The target is the bacterial NiFe hydrogenase maturation protease HyaD.

Target sequence: MKILLLGIGNVLYADEGIGVHFVNYITENYQFTHESHQLEMLDGGTLAQGLIPIICQYDYLIVVDTVNANGVDAGEVYFFDFDKAPQEIDWQGSAHEVEMLQTLNMMEMVGDRPKTFVLGVTPTVLEPMTLGLTSKVASAVPLMERTLLSHLAALGFTATRIAEHSIDSLIPDSYKRGVNLGENREDEKHQI

Starting minibinder sequence: GPSRLEEYEDEQGQVIFDQHVAGNDHRLVVAFLDDEDRERIIEAHRQPMEEWVAESLAEEAAAQ

Co-folded model of the target and the binder:
């Protein structure tokens, strides 16, 4: 079975980049092994329907993205079969969410959609156009990580940790300067 | 408060894990088709969540 872990989002829009940042975080910190199954990881960005020729090569898809949910605070984590999305999920939240939904629906109509799960996190609403993750979404990363590792283990993968990078350390500093990550402004003073 | 985990199922068949770990409250919502893999998948998510809470409790105890 060929499995794709696909990061979706826009790294120029704070929490809207979490899908891409998280997949990079997993890539940099873990190696996965299985007797017969293959796992591949992809920064899908905002390519939307341009991903169809890639996605159709896989039997199993895990999409990592923001999800918008009615009446739900930032930093809530969702893990669901695409065919049984929670009722509160609002697919009209952002352009990349709408485009990914349309892409998956088009693939289903022609019978090319792999088995699809979504690992989603609710973003902070009304953030300025800045880089990096809000503290609410950044604090959800350990739960997202355990959720992904749990699911891959259920598929029979062995995860080996190969590094100890924080997700914040993997985001370029130029992306983080416009975002308040709680009390972390003092970190710039320790560049000695 | 102390690290903890609550698990319940809603009327729509979604499984919800409410947890407090390392000073953070988070919710994981797990939803999928009702099929033969459902219980196996739920258990696969439950076990690491319980382990994480146990680790956090041990760290809290060691810090006291």
């Amino acid at each position: 079975m060929k499995i794709l872990l696909l990061g979706i989002g826009n790294v120029l829009y704070a929490d809207e980049g979490i899908g891409v940042h998280f997949v990079n975080y997993i890539t940099e910190n873990y190696q996965f092994t299985h007797e017969s199954h293959q796992l591949e990881m992809l920064d899908g960005g905002t390519l939307a329907q341009g991903l169809i020729p890639i996605i159709c090569q896989y039997d199993y898809l895990i999409v990592v993205d923001t999800v918008n949910a009615n009446g739900v605070d930032a930093g809530e984590v969702y893990f669901f079969d695409f065919d049984k999305a929670p009722q509160e999920i609002d697919w009209q939240g952002s352009a990349h969410e709408v485009e990914m939904l349309q892409t998956l629906n088009m693939m289903e109509m022609v019978g090319d959609r792999p088995k699809t799960f979504v690992l989603g996190v609710t973003p902070t609403v009304l953030e300025p156009m800045t880089l990096g993750l809000t503290s609410k979404v950044a604090s959800a990363v350990p739960l997202m990580e355990r959720t992904l590792l749990s699911h891959l283990a259920a598929l029979g993968f062995t995860a080996t940790r190969i590094a100890e990078h924080s997700i914040d350390s993997l985001i370029p500093d130029s992306y983080k300067r416009g975002v308040n990550l709680g009390e972390n402004r003092e970190d710039e003073k320790h560049q000695i | 408060g102390p690290s903890r985990l609550e698990e319940y199922e809603d009327e729509q068949g979604q499984v919800i894990f409410d947890q407090h770990v390392a000073g953070n409250d988070h919710r994981l919502v797990v939803a999928f088709l009702d099929d033969e893999d459902r219980e196996r998948i739920i258990e696969a998510h439950r076990q690491p969540m319980e382990e994480w809470v146990a680790e956090s409790l041990a760290e809290e105890a060691a810090a006291q």

Every structure and binding outcome here comes from prediction, and none has been measured.

Does the p.Trp52Asp design bind HyaD more tightly or more loosely than the starting binder does?

More loosely, according to the prediction. Trp52, in the binder's first helix, rests against Pro142, Leu143 and Arg146 on a target helix. With aspartate there, the binder cannot be placed reliably, so its new contacts are unknown. A short, charged side chain probably cannot cover the largely nonpolar surface that the tryptophan ring does. The starting binder remains the incumbent, the best design so far.

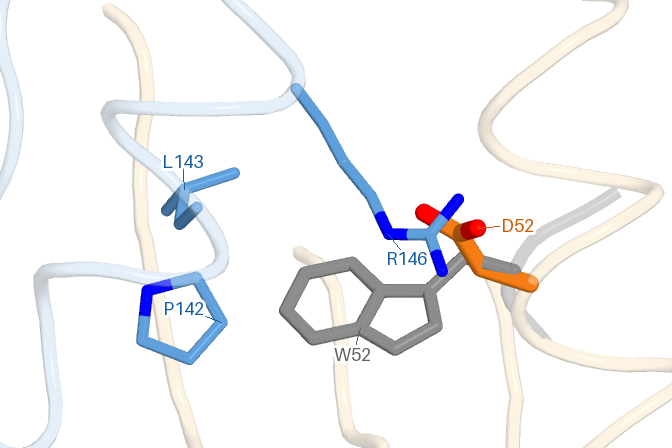
The p.Trp52Asp design is laid onto the incumbent's pose, with the old side chain gray, the new one orange, and target residues Pro142, Leu143 and Arg146 blue. These views use one predicted model apiece and draw its polar contacts as dashes; only those that persist from model to model count as bonds in the text.

Would p.Leu28Phe hurt the binder's grip on the target?

Yes, it is predicted to weaken binding. Leu28, on the binder's third strand, fits between Val77 on a target strand and Leu143 and Thr147 on the target helix. The phenylalanine design yields no trustworthy arrangement of the complex. Both side chains are hydrophobic, which suggests that the trouble lies in the size or shape of the ring. Leucine stays.

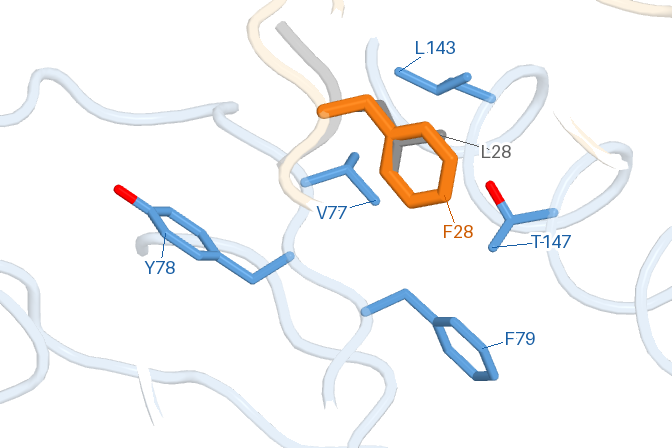
The p.Leu28Phe replacement is shown with target residues Val77, Tyr78, Phe79, Leu143 and Thr147.

What's the likely effect of p.Leu28Trp?

A large loss in predicted binding. Where the binder's leucine nestles against target Val77, Leu143 and Thr147, tryptophan leaves the docking too uncertain to read contacts from. It is bulkier than phenylalanine and fares worse, as one would expect if there is little room between the target's strand and helix. The incumbent stands.

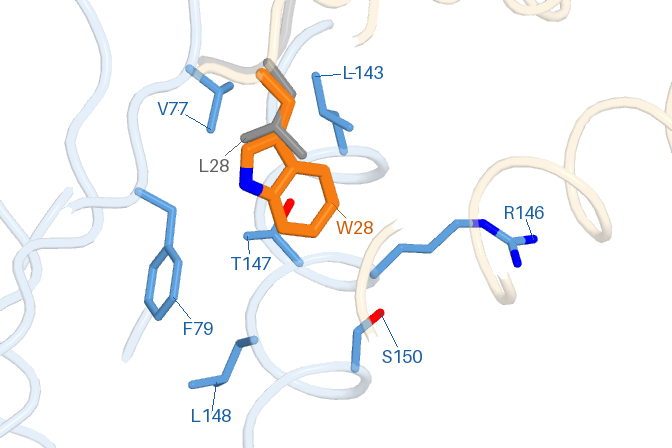
The p.Leu28Trp design is overlaid on the incumbent's pose, among target residues including Val77, Phe79, Leu143 and Thr147.

Is p.Arg40Tyr a good idea or a bad idea for binding?

A bad idea, as computed binding drops. Arg40, in the binder's first helix, forms a hydrogen bond to the backbone of target Ala154, whereas tyrosine only grazes that residue. Arginine's long, flexible chain probably brings a donor to the backbone in a way the stiff ring cannot. Arginine is kept.

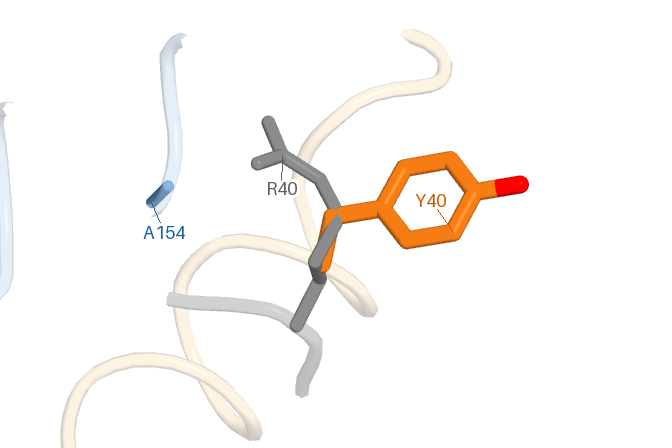
The p.Arg40Tyr replacement appears beside target Ala154.

Is the binder worse than the incumbent after p.Pro48Glu?

No, it is predicted to bind better. Pro48, in the binder's first helix, hardly reaches target Arg146 and Ser150. Glutamate lies against both and makes a salt bridge with Arg146. Elsewhere, binder Phe32 gains contact with target Phe117, and binder His45 trades packing against target Ser150 for a hydrogen bond to it. The charge pairing is a plausible cause of the gain, and removing a proline may also suit the helix. This design becomes the incumbent.

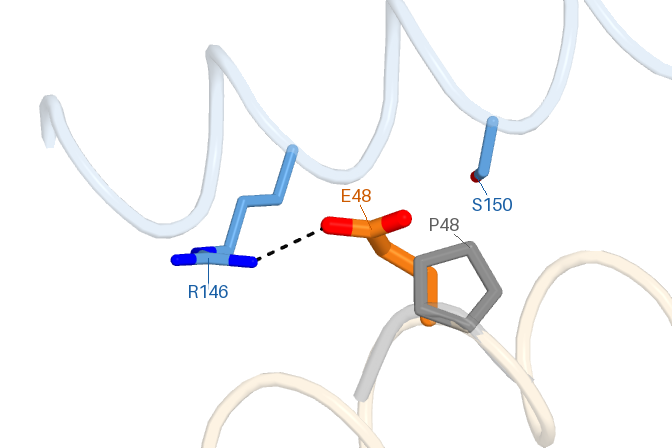
The p.Pro48Glu replacement is drawn with target Arg146 and Ser150.

Is binding to the target lower or higher after p.Gln19Ile?

Higher, in the prediction. Gln19, on the binder's second strand, only brushes target Leu143, while isoleucine settles against it. Binder Leu28, Met49 and Trp52 already gather around that leucine, so exchanging a polar amide for a hydrocarbon probably extends the hydrophobic cluster. Isoleucine's branched shape also tends to suit strands. The new incumbent carries both Ile19 and Glu48.

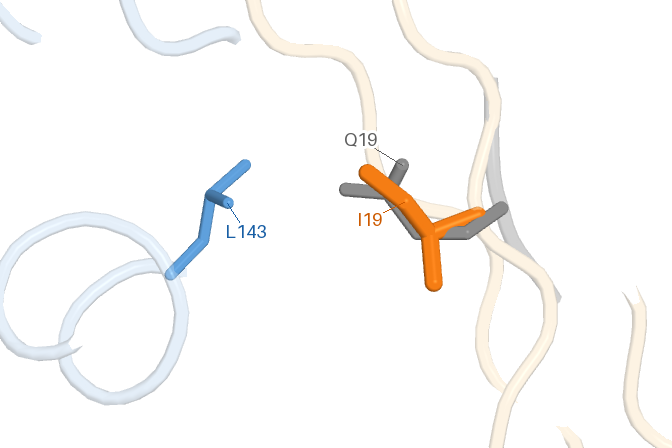
The p.Gln19Ile replacement is seen next to target Leu143.

Does the p.Leu28Asp design hold the target more tightly or more loosely than the incumbent does?

Far more loosely, as modelled. No dependable binding position emerges once the binder loses the leucine that meets target Val77, Leu143 and Thr147. Burying a carboxylate in that mostly nonpolar space would likely be costly. Together with the aromatic replacements, this suggests that position 28 needs both hydrophobic character and moderate size. The replacement is dropped.

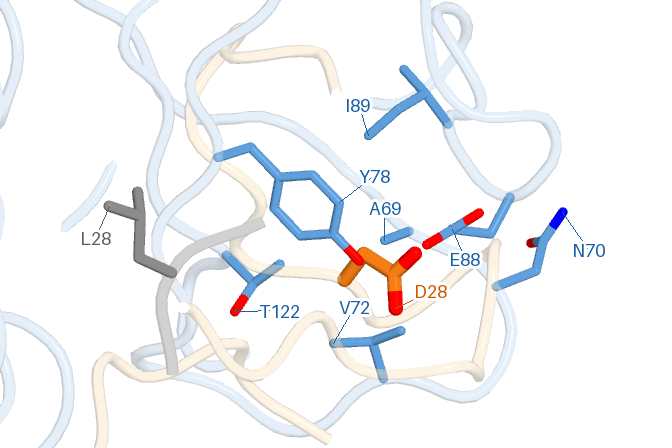
The p.Leu28Asp design is laid onto the incumbent's pose, with target Ala69, Asn70, Val72, Tyr78, Glu88, Ile89 and Thr122 drawn.

Would p.Trp52Tyr loosen the binder's hold?

Yes, binding is expected to weaken. Tyrosine still meets target Pro142, Leu143 and Arg146, as tryptophan does. Binder His26 even gains contact with target Ser139 and Ala140, including a hydrogen bond to the Ser139 backbone. The contacts therefore do not explain the loss, though the smaller ring may cover the same patch less fully. The incumbent keeps Trp52.

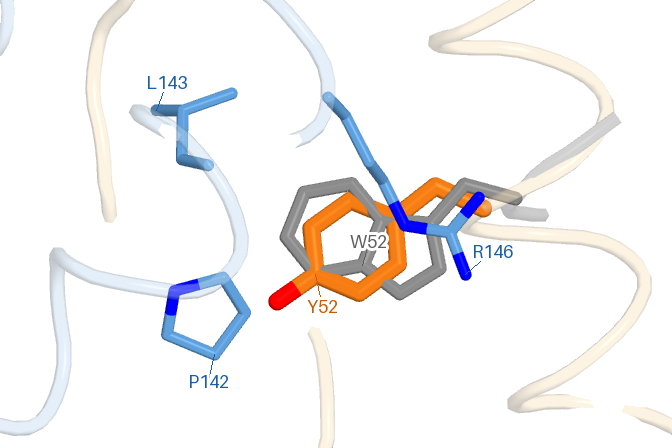
The p.Trp52Tyr replacement is shown against target Pro142, Leu143 and Arg146.

What is p.Trp52Gln likely to do?

It brings a large drop in predicted binding. Glutamine keeps tryptophan's contact with target Arg146 but gives up Pro142 and Leu143. The backbone of binder Arg27 gains a hydrogen bond to target Glu76, while binder Gln12 loses its bond to the target Gln87 backbone and binder Asp34 loses its salt bridge with target Lys115. Uncovering the nonpolar patch is a likely cause, and the design is set aside.

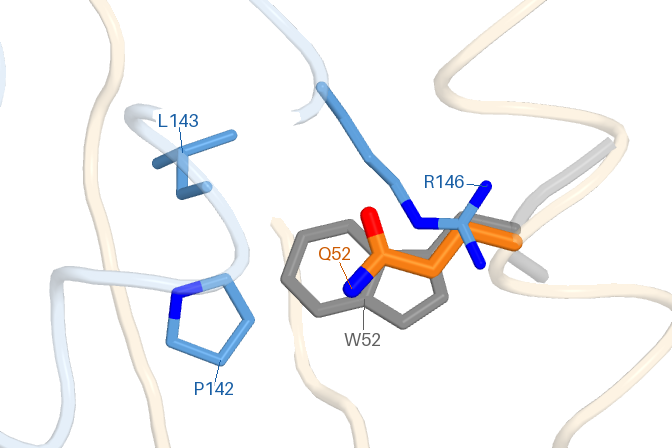
The p.Trp52Gln replacement appears with target Pro142, Leu143 and Arg146.

How about p.Asp37Glu: good or bad for binding?

Neither, really, as predicted binding holds steady. At this position in the binder's first helix, aspartate and glutamate alike make only glancing contact with target Lys115. The salt bridge from binder Asp34 to that lysine disappears without evident cost. Keeping the charge while adding a little length seems to matter little here, and the incumbent retains Asp37.

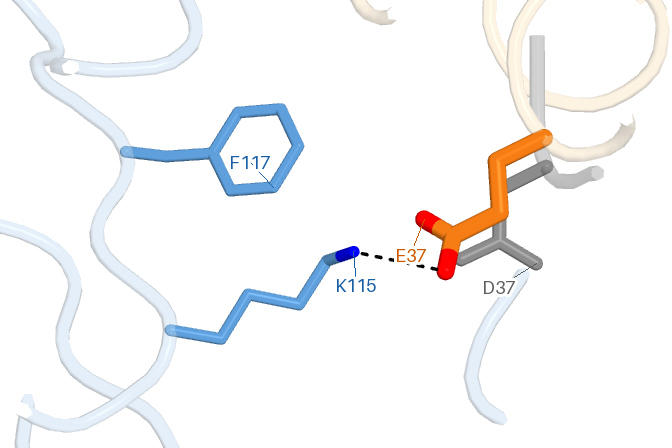
The p.Asp37Glu replacement is drawn near target Lys115 and Phe117.

Does p.Trp52Ile make a worse binder than the incumbent?

Yes, it is computed to bind worse. Isoleucine touches target Arg146 but lacks tryptophan's contacts with Pro142 and Leu143. Meanwhile, the salt bridge to target Lys115 passes from binder Asp34 to Asp35. Being hydrophobic is apparently not enough at position 52, where the breadth and reach of the indole ring seem to count. Tryptophan stays.

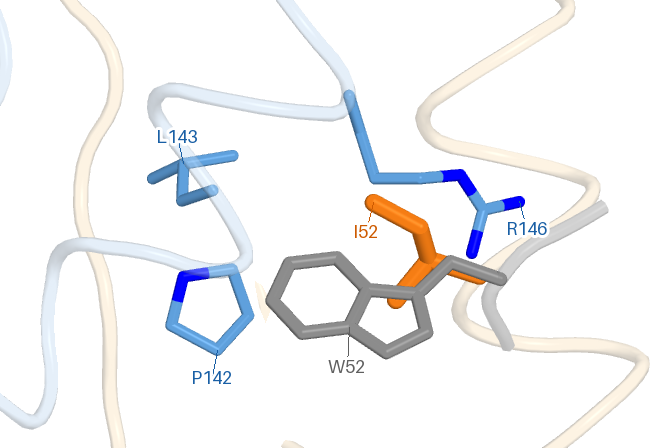
The p.Trp52Ile replacement is seen beside target Pro142, Leu143 and Arg146.

Is affinity lower or higher after p.Gln14Arg?

Neither, since the predicted affinity is essentially the same. On the binder's second strand, arginine preserves glutamine's contact with target Pro86 and adds a salt bridge with target Glu88. Binder Gln12, however, loses its hydrogen bond to the target Gln87 backbone. These changes may cancel, or the new charge pair may gain little over contact with water. The replacement is not carried forward.

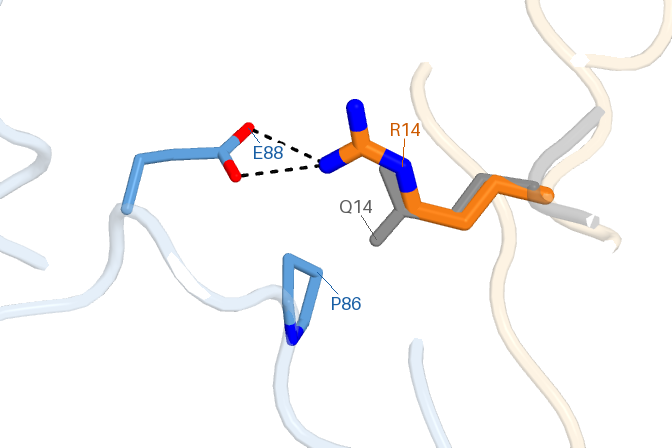
The p.Gln14Arg replacement is shown with target Pro86 and Glu88.

Compared with the incumbent, does the p.Asn24Glu design bind more tightly or more loosely?

More tightly, the prediction says. Asn24, on the binder's third strand, has no consistent contact with the target, and glutamate only skims target Ser139. The larger changes lie elsewhere. Binder Phe32 gains contact with target Phe80 and Ala85, and binder Asp34 with target Lys84. At the same time, binder Gln12 lets go of target Gln87, and binder Gln14 of target Pro86.

The glutamate's own contact does not explain the gain, which may reflect a small shift in how the binder sits. This design becomes the incumbent, adding Glu24 to Ile19 and Glu48.

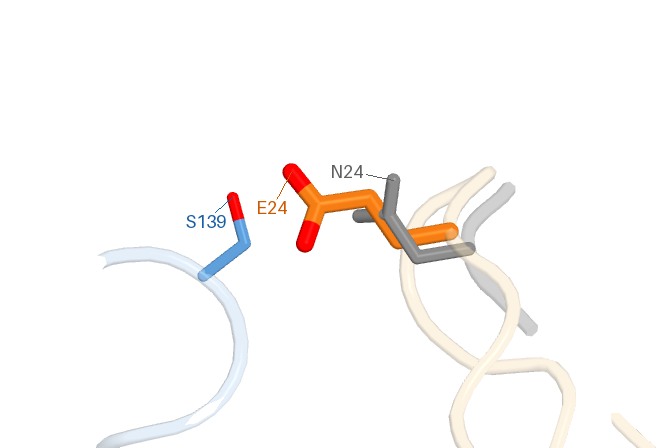
The p.Asn24Glu replacement appears near target Ser139.

Would p.Phe32Asn harm the binder's grip?

Yes, the modelled grip weakens. From a binder loop, Phe32 presses against target Phe80, Lys84, Ala85 and Trp91, and shares a backbone hydrogen bond with target Asp81. Asparagine touches Lys84 and bonds to the backbone of Lys84 and Ala85, but loses the rest. Binder Gln12, Gln14 and Ala31 pick up contacts around target Pro86 and Gln87, while binder Asp34 and His45 lose their packing against target Lys84 and Phe79, respectively. The new polar bonds apparently cannot make up for the aromatic packing, so Phe32 stays.

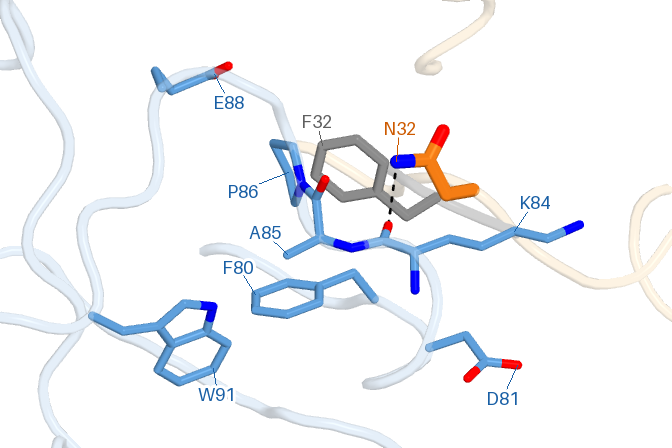
The p.Phe32Asn replacement is drawn among target residues including Phe80, Asp81, Lys84, Ala85 and Trp91.

What effect should be expected from p.Val29Phe?

A loss in predicted binding. Val29, on the binder's third strand, pairs its backbone with target Val77 and Phe79 and leans on target Tyr78. Phenylalanine keeps all of this and also reaches target Val72 and Glu76. Binder Gln12 gains contacts with target Pro86, Gln87 and Glu88, but binder Phe32 comes away from target Lys84 and Ala85, and binder Asp34 loses its salt bridge to Lys84. The larger ring may win its contacts at the expense of the neighboring loop. Valine is retained.

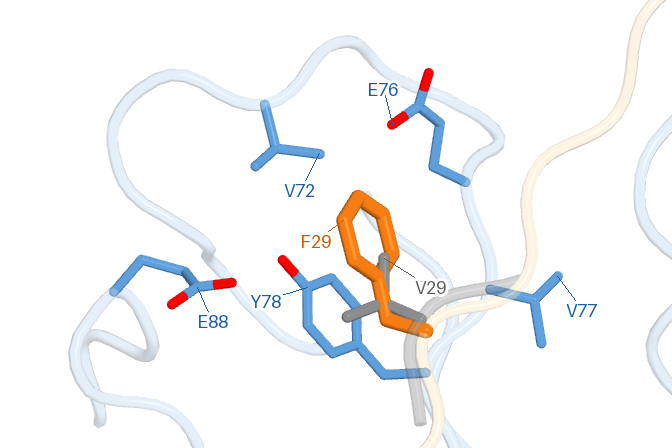
The p.Val29Phe replacement is shown with target Val72, Glu76, Val77, Tyr78 and Glu88.

Is p.His45Asn a good move or a bad one for binding?

A bad one, with predicted binding falling. His45, in the binder's first helix, lies against target Phe79 and Thr147 and hydrogen-bonds to target Ser150. Asparagine scarcely reaches Thr147 and Ser150. Binder Phe32 also loses target Ala85 and binder Asp34 loses target Lys84, while binder Gln12, Gln14 and Ala31 gain contacts around target Pro86 and Gln87. Asparagine is probably too short to pack and bond as the histidine ring does. The incumbent is unchanged.

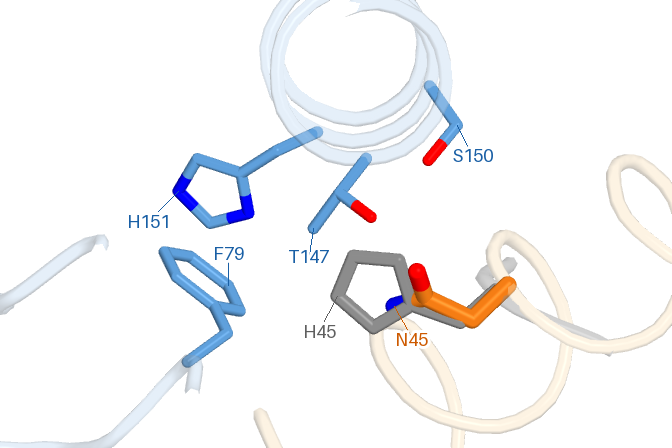
The p.His45Asn replacement is seen with target Phe79, Thr147, Ser150 and His151.

Which design comes out best overall?

The one combining p.Gln19Ile, p.Asn24Glu and p.Pro48Glu, which is predicted to bind far better than the starting binder and has a confidently modelled interface.

Its sequence: GPSRLEEYEDEQGQVIFDIHVAGEDHRLVVAFLDDEDRERIIEAHRQEMEEWVAESLAEEAAAQ

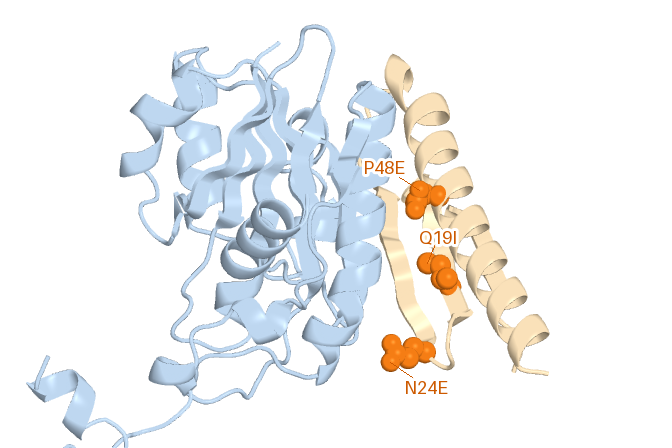
The whole final complex shows the target in pale blue and the binder in pale orange, with the side chains that differ from the start as orange spheres.

What does this target want from a binder?

The predictions favor a binder strand that pairs with the target's strand, with a helix packed alongside. The backbones of binder Arg27, Val29, Ala31 and the loop residue Phe32 bond along target Val77, Phe79 and Asp81. Around target Leu143, they favor a hydrophobic cluster of binder Ile19, Leu28, Met49 and Trp52, with a moderately sized aliphatic side chain at 28 and a broad ring at 52. Binder position 32 does better with an aromatic ring against target Phe80 and Trp91.

Among the polar contacts, the predictions favor glutamate at binder position 48, joining Glu55 at target Arg146. They also prefer histidine at 45 to reach target Phe79 and Ser150, and arginine at 40. Glutamate at 24 helps for reasons that remain unclear.

They disfavor aromatic bulk or a negative charge at binder position 28, smaller side chains at 52, asparagine at 32 or 45, phenylalanine at 29 and tyrosine at 40. An added contact alone, as with Arg14 or Phe29, does not ensure better predicted binding, so each replacement is best judged together with what it costs elsewhere in the interface.